Designing a minibinder against a cupin type-2 domain

This site posed a mixed chemical problem: its backbone groups needed hydrogen-bond partners to replace water, while nearby aromatic and aliphatic side chains offered nonpolar surface to cover. The target was a cupin type-2 domain-containing protein from leotiomyceta, and the binder was a 63-residue miniprotein. All structures and effects on binding were computed, not measured.

Target sequence: MAFTVAYTTSEFPADLNSDADLKAHERVAASGNLGLVKKGGTVVREVDFAPNSAPLMHRTQSLDYGVVLEGEIEMILDSGETRLLKRGDVAVQRATMHGWRNPQEKEWTRMLFVLQDCKPLVVGGQELGEDVTQAKGDGVLHSS

Starting binder: EKVFVEKIEKNIYQVKVVPDDGDEENIEYIYFTHKKKKGIVILKVGGFSYIIAIVDGEIHAII

Backbone model:
Amino acid sequence: MAFTVAYTTSEFPADLNSDADLKAHERVAASGNLGLVKKGGTVVREVDFAPNSAPLMHRTQSLDYGVVLEGEIEMILDSGETRLLKRGDVAVQRATMHGWRNPQEKEWTRMLFVLQDCKPLVVGGQELGEDVTQAKGDGVLHSS
Amino acid sequence: EKVFVEKIEKNIYQVKVVPDDGDEENIEYIYFTHKKKKGIVILKVGGFSYIIAIVDGEIHAII
Repeated sequence: MAFTVAYTTSEFPADLNSDADLKAHERVAASGNLGLVKKGGTVVREVDFAPNSAPLMHRTQSLDYGVVLEGEIEMILDSGETRLLKRGDVAVQRATMHGWRNPQEKEWTRMLFVLQDCKPLVVGGQELGEDVTQAKGDGVLHSS
Repeated sequence: EKVFVEKIEKNIYQVKVVPDDGDEENIEYIYFTHKKKKGIVILKVGGFSYIIAIVDGEIHAII
């Protein structure tokens, strides 16, 4: 697997005056504290999915755009619906439970993601927030 | 920067941090062990946090 952070924003609309957005991004970089979603703002990431990568079902409190740059990816939704996405296809995740599978035996897939903080989603009187329960256990923390 | 995460042996993972300028002298290698069936790993490298999962020895993006 491979990961990049291309940019972050800490507010919307963005303030580009006097490099306010760039200074905020540099503070995020210096803090070492970037979550899955940037509160009040956005995160731009690239992810390289190894061949045969298995899905992990999860949710973030965000509106996400995912674009396939190279290879293919299987998008898996909580309903059990699956969809194969190819180069140039765009996925929109509306704070959904979802997973990504690289079905390719030998090929890597590269995706671009834009995660945008959203207002809490309430369904049936219950707030649907971050859900990483399929990954939760005795985690190992590392720092540079 | 680009952060590579790879399983190199049973329960042993390599993190390779490649700087944007591609300078091989500045490539950082970090190794960690993960023995549990599942867990979230937070990699704090290059001023960012990269949040990944390890489930049944496999690396997953939480994205």

In the starting model, the binder's first strand paired with the target's N-terminal strand. Binder F48, Y50 and I52 covered a surface that included target F3 and V5, and the binder's C-terminal residue lay among target V47, H58, H98, W100 and F113. Each candidate was made from the current lead, initially this design, and compared with it.

1. Mutating I to L at position 63 brought no departure from the current lead in predicted affinity. The terminal leucine kept the packing against target V47, F113 and L115 and the backbone hydrogen bonds to target H58, H98 and W100. It lost target R45 and F49, suggesting that those contacts added little. The mutation was not kept.

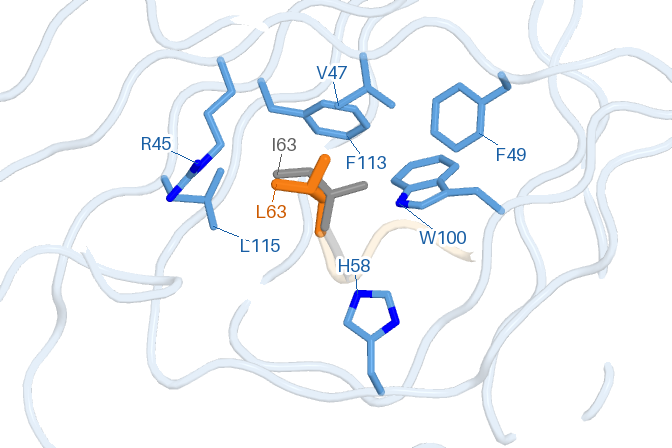
I to L at position 63, with the old side chain in gray, the new one in orange and target residues, including V47, F113 and L115, in blue. These views use one predicted model apiece and draw its polar contacts as dashes; the text goes by what most predictions agree on, which may be fewer bonds.

2. With V to Y at position 3 and F to Y at position 48, the binder was predicted to bind more loosely. Binder Y3 kept its backbone pairing with target F3 and added packing there. Binder Y48, on the fifth strand, gained a hydrogen bond to target H25 but lost contact with target L34. Neither mutation could be blamed individually from this pair, and both were dropped.

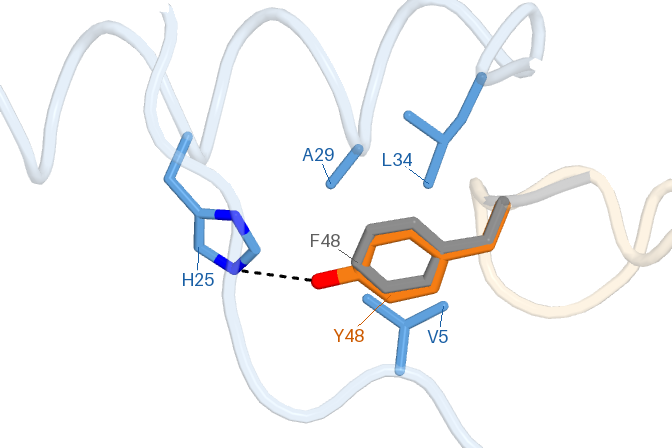
F to Y at position 48, beside target V5, H25, A29 and L34.

3. S to L at position 49 left the modelled hold on the target looser than the current lead's. This fifth-strand serine had hydrogen-bonded to the backbone of target G32. Leucine lay against target G32, N33 and L34 but had no hydroxyl to offer, and the extra packing apparently did not make up for it. Serine stayed.

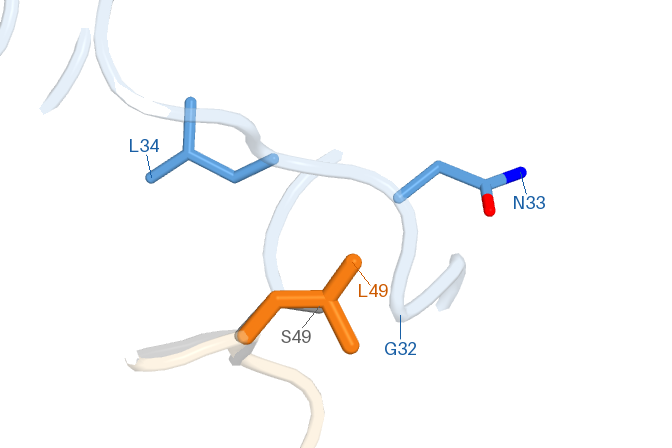
S to L at position 49, against target G32, N33 and L34.

4. For I to P at position 51, predicted affinity stayed about level with the current lead. Proline kept contact with target L36 and lost target G35. It usually suits strands poorly, but here binder V41 and I42 gained contacts along target V140 and L141, including a backbone hydrogen bond, which may have offset the losses. The lead was unchanged.

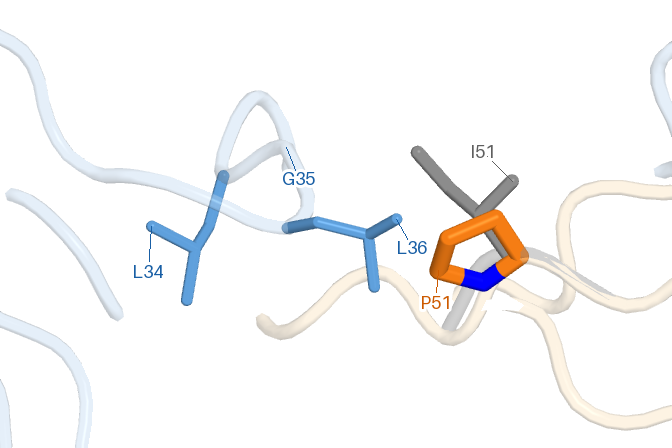
I to P at position 51, near target L34, G35 and L36.

5. Once I to V at position 63 was introduced, the binder was predicted to bind more tightly. Valine retained the backbone hydrogen bonds but packed only against target V47 and F113, while binder A61 now also reached target V47. Since leucine had made no difference, the smaller side chain may have let the tail settle better. This candidate became the current lead.

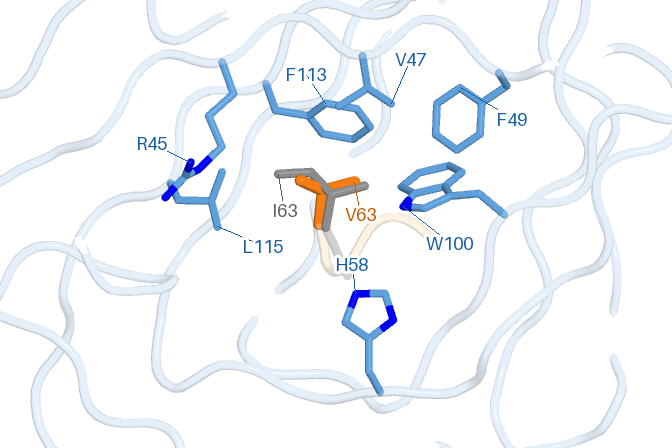
I to V at position 63, among target V47, H58, W100 and F113.

6. Y to E at position 50 with H to F at position 60 left the predicted hold far looser. Binder Y50 had covered target F3, T4 and V5, and binder H60 had hydrogen-bonded to the backbone of target A54. The candidate could not be placed reliably on the target, so its contacts were unknown. A charge on a largely nonpolar surface and a lost hydrogen-bonding group were both plausible causes. Neither mutation was kept.

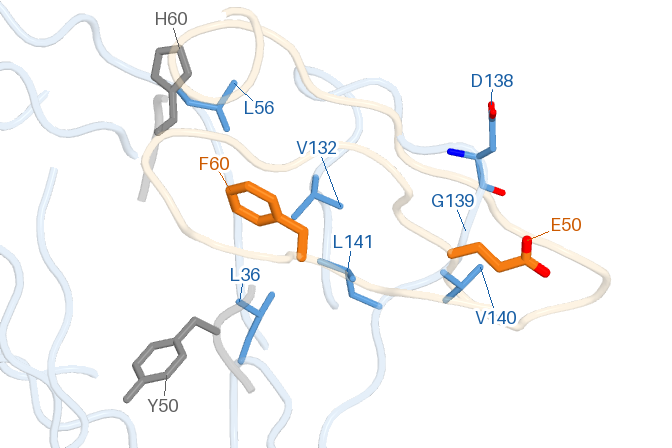
H to F at position 60 and Y to E at position 50, laid onto the earlier design's pose, with target L36, L56, V132 and L141.

7. E to M at position 1 with I to L at position 62 improved predicted affinity over the current lead. Residue 1 only grazed the target before and after, and binder L62 met the same target L36, H58 and V132 as isoleucine had. Elsewhere, binder G47 regained a backbone hydrogen bond to target G32 and binder V55 reached target L56, while binder K44 lost a hydrogen bond to target N33. A subtle repositioning may have helped, though neither mutation could be credited alone. Both were carried forward.

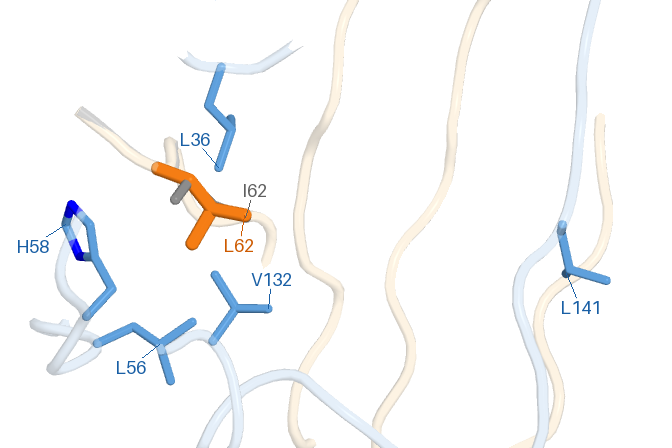
I to L at position 62, beside target L36, H58 and V132.

8. With V to E at position 3 and Y to F at position 50, the binder was expected to bind far more loosely. The contacts did not explain this: binder E3 still paired with target F3, and binder F50 still covered target F3, T4 and V5. Glutamate's weaker strand preference or the missing tyrosine hydroxyl might have mattered. The pair was discarded.

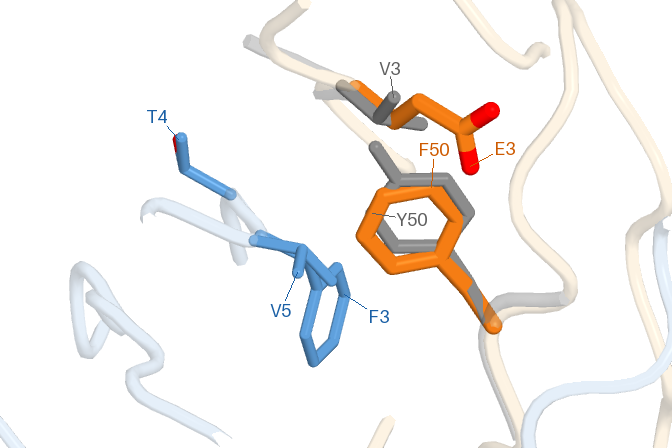
Y to F at position 50 and V to E at position 3, along target F3, T4 and V5.

9. F to Y at position 48, this time alone, left the computed hold looser than the current lead's. The ring still lay against target V5, H25 and A29, and again gained a hydrogen bond to that histidine. Stripping water from the hydroxyl may have cost more than the bond returned, which would also fit candidate 2. Phenylalanine stayed.

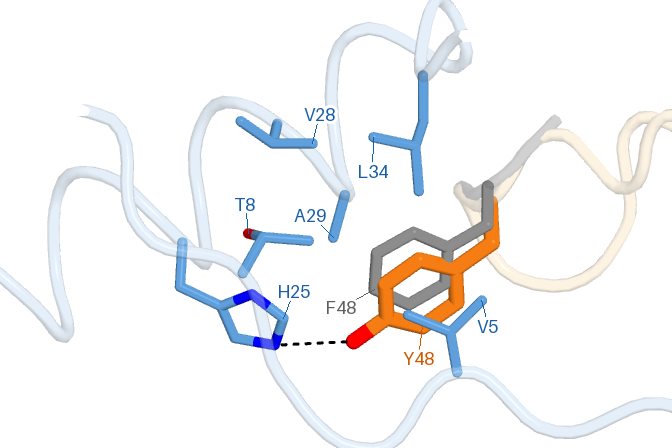
F to Y at position 48, among target V5, H25, V28 and A29.

10. A to G at position 61 brought a decline in predicted affinity. In the binder's tail, alanine had rested against target F3 and V47, whereas glycine only brushed the surface. Removing the methyl group probably sacrificed packing and made the tail more flexible, and the mutation was dropped.

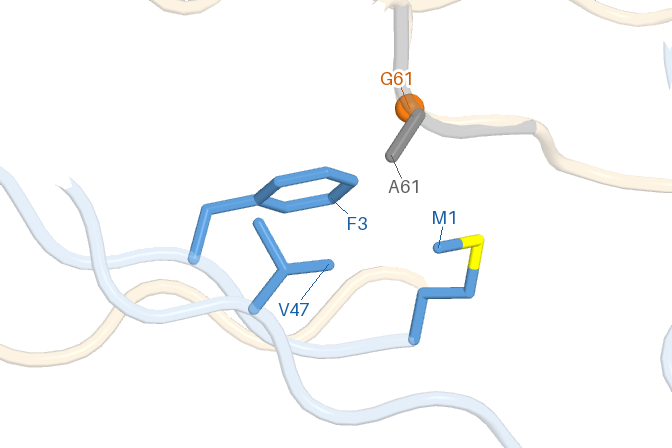
A to G at position 61, near target M1, F3 and V47.

11. Given V to I at position 3 and H to N at position 60, the binder was predicted to bind more loosely. Binder I3 kept the strand pairing and added packing against target F3. On the sixth strand, binder N60 still touched target L56 but lost both the packing and the hydrogen bond at target A54. That loss seemed the likelier cause, although it was not isolated. Neither mutation was kept.

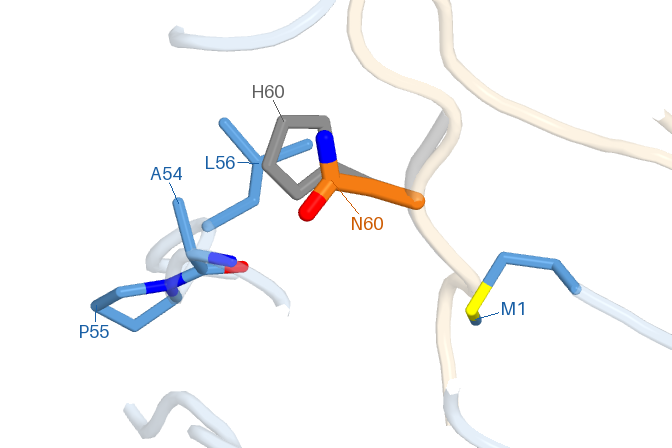
H to N at position 60, beside target A54, P55 and L56.

12. F to I at position 4 with I to L at position 52 loosened the modelled hold. Binder F4 had lain against target A2, which isoleucine scarcely reached, while binder L52 preserved the contact with target F3. Less coverage by the first strand was one possible reason, but the leucine could also have contributed. The current lead stood.

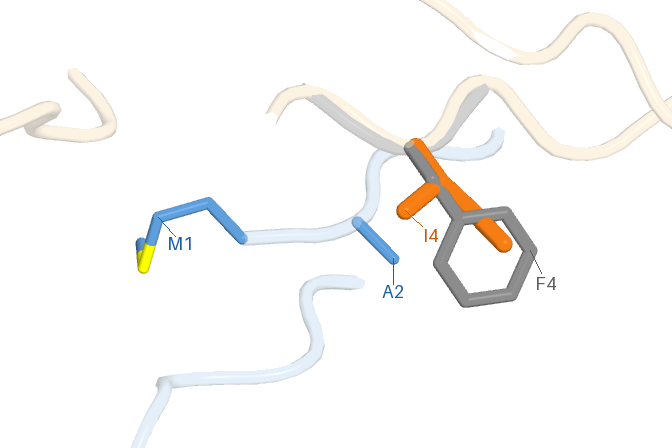
F to I at position 4, next to target M1 and A2.

13. For G to I at position 46 with H to Y at position 60, predicted affinity fell far below the current lead. Binder Y60 spread over target A54, P55 and L56 without histidine's hydrogen bond. Binder G46 had grazed target A29, whereas isoleucine found no lasting contact and may have strained a loop suited to glycine. Both were rejected.

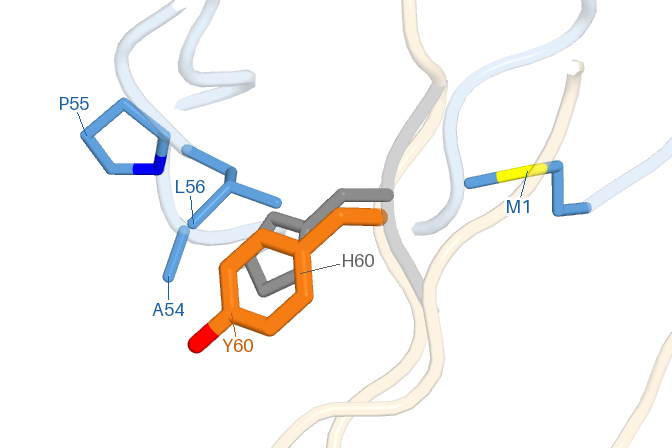
H to Y at position 60, against target A54, P55 and L56.

14. With F to L at position 4 and I to T at position 42, the binder was expected to bind more loosely. Binder L4 still met target A2, and residue 42 remained marginal near target L141 and H142. Binder K36 lost contact with target D138, but the local contacts offered little explanation. The pair was dropped.

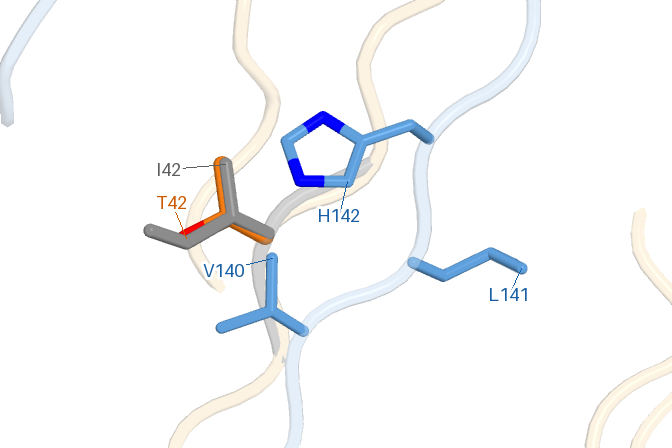
I to T at position 42, near target V140, L141 and H142.

15. K to D at position 38 with G to Y at position 39 left the predicted hold looser. On the fourth strand, binder D38 kept contact with target K136 and added target A135, but binder Y39 lost glycine's backbone hydrogen bond to that alanine. Binder K36 also parted from target D138. The bulky ring may have hindered close backbone approach, though the charge reversal could not be excluded. Neither was kept.

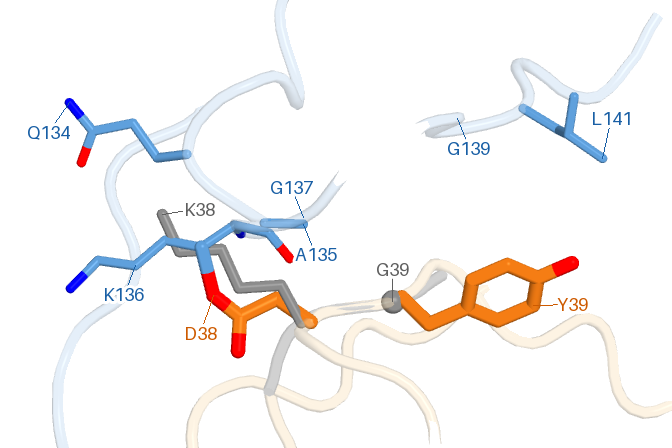
K to D at position 38 and G to Y at position 39, beside target A135, K136 and G139.

16. L to Q at position 43 caused a large decline in predicted affinity. Leucine had only skimmed target S143, and glutamine made no persistent contact. Yet binder G47, S49 and A61 lost interactions with target G32, L34 and F3, respectively. These scattered losses suggested that leucine supported the binder's own fold. It was retained.

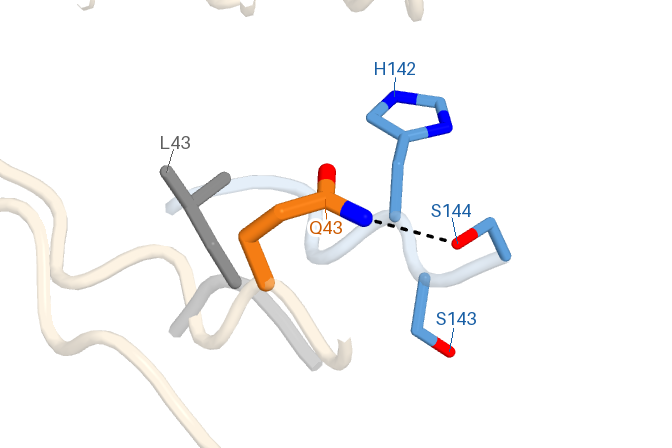
L to Q at position 43, near target H142, S143 and S144.

17. Once F to M at position 32 and E to Y at position 58 were introduced, the binder was predicted to bind more loosely. Binder Y58 packed against target A54, which glutamate had hardly reached, and third-strand residue 32 had no stable target contact in either form. The interface did not explain the decline, though poorer packing within the binder was possible. Both were discarded.

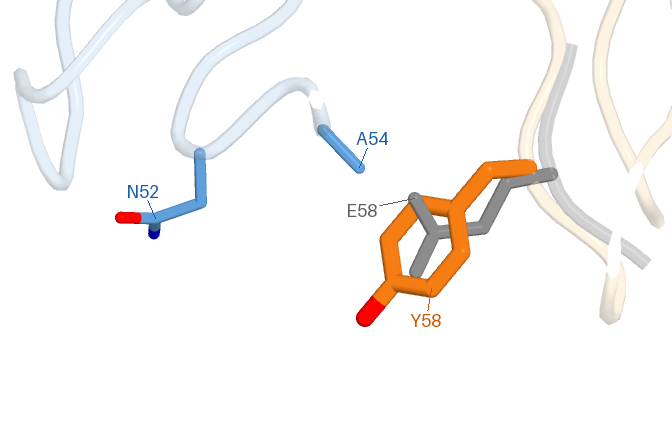
E to Y at position 58, beside target N52 and A54.

The best design overall was candidate 7, carrying E to M at position 1, I to L at position 62 and I to V at position 63. Its predicted binding was far better than the starting design's, and its interface was modelled with confidence.

Final binder: MKVFVEKIEKNIYQVKVVPDDGDEENIEYIYFTHKKKKGIVILKVGGFSYIIAIVDGEIHALV

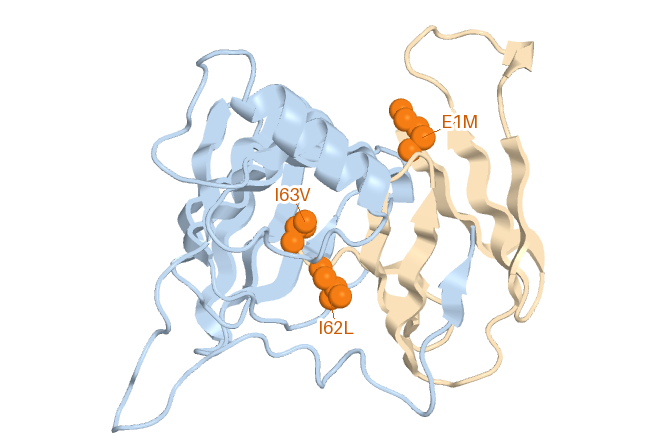
The whole final complex, with the target in pale blue, the binder in pale orange and the side chains that differ from the start as orange spheres.

The predictions favored a compact nonpolar tail on the binder: alanine at 61 against target F3 and V47, an aliphatic residue at 62 against target L36, H58 and V132, and valine at 63 with its backbone bonded to target H58, H98 and W100. Valine was the only gain isolated, since binder L62 arrived together with binder M1. Backbone hydrogen bonds from binder V3, V5, G39 and G47 tied down other parts of the interface.

Among the binder's other side chains, the predictions favored phenylalanine at 48, a small hydrogen-bond donor at 49 and a nonpolar leucine at 43. Tyrosine at 50, histidine at 60 and phenylalanine at 4 also looked worth keeping, although that evidence came only from paired mutations. They argued against adding a hydroxyl at 48, removing the methyl at 61, making 43 polar and, less certainly, putting bulky residues in place of the glycines at 39 and 46. Extra contacts alone were a poor guide to tighter predicted binding.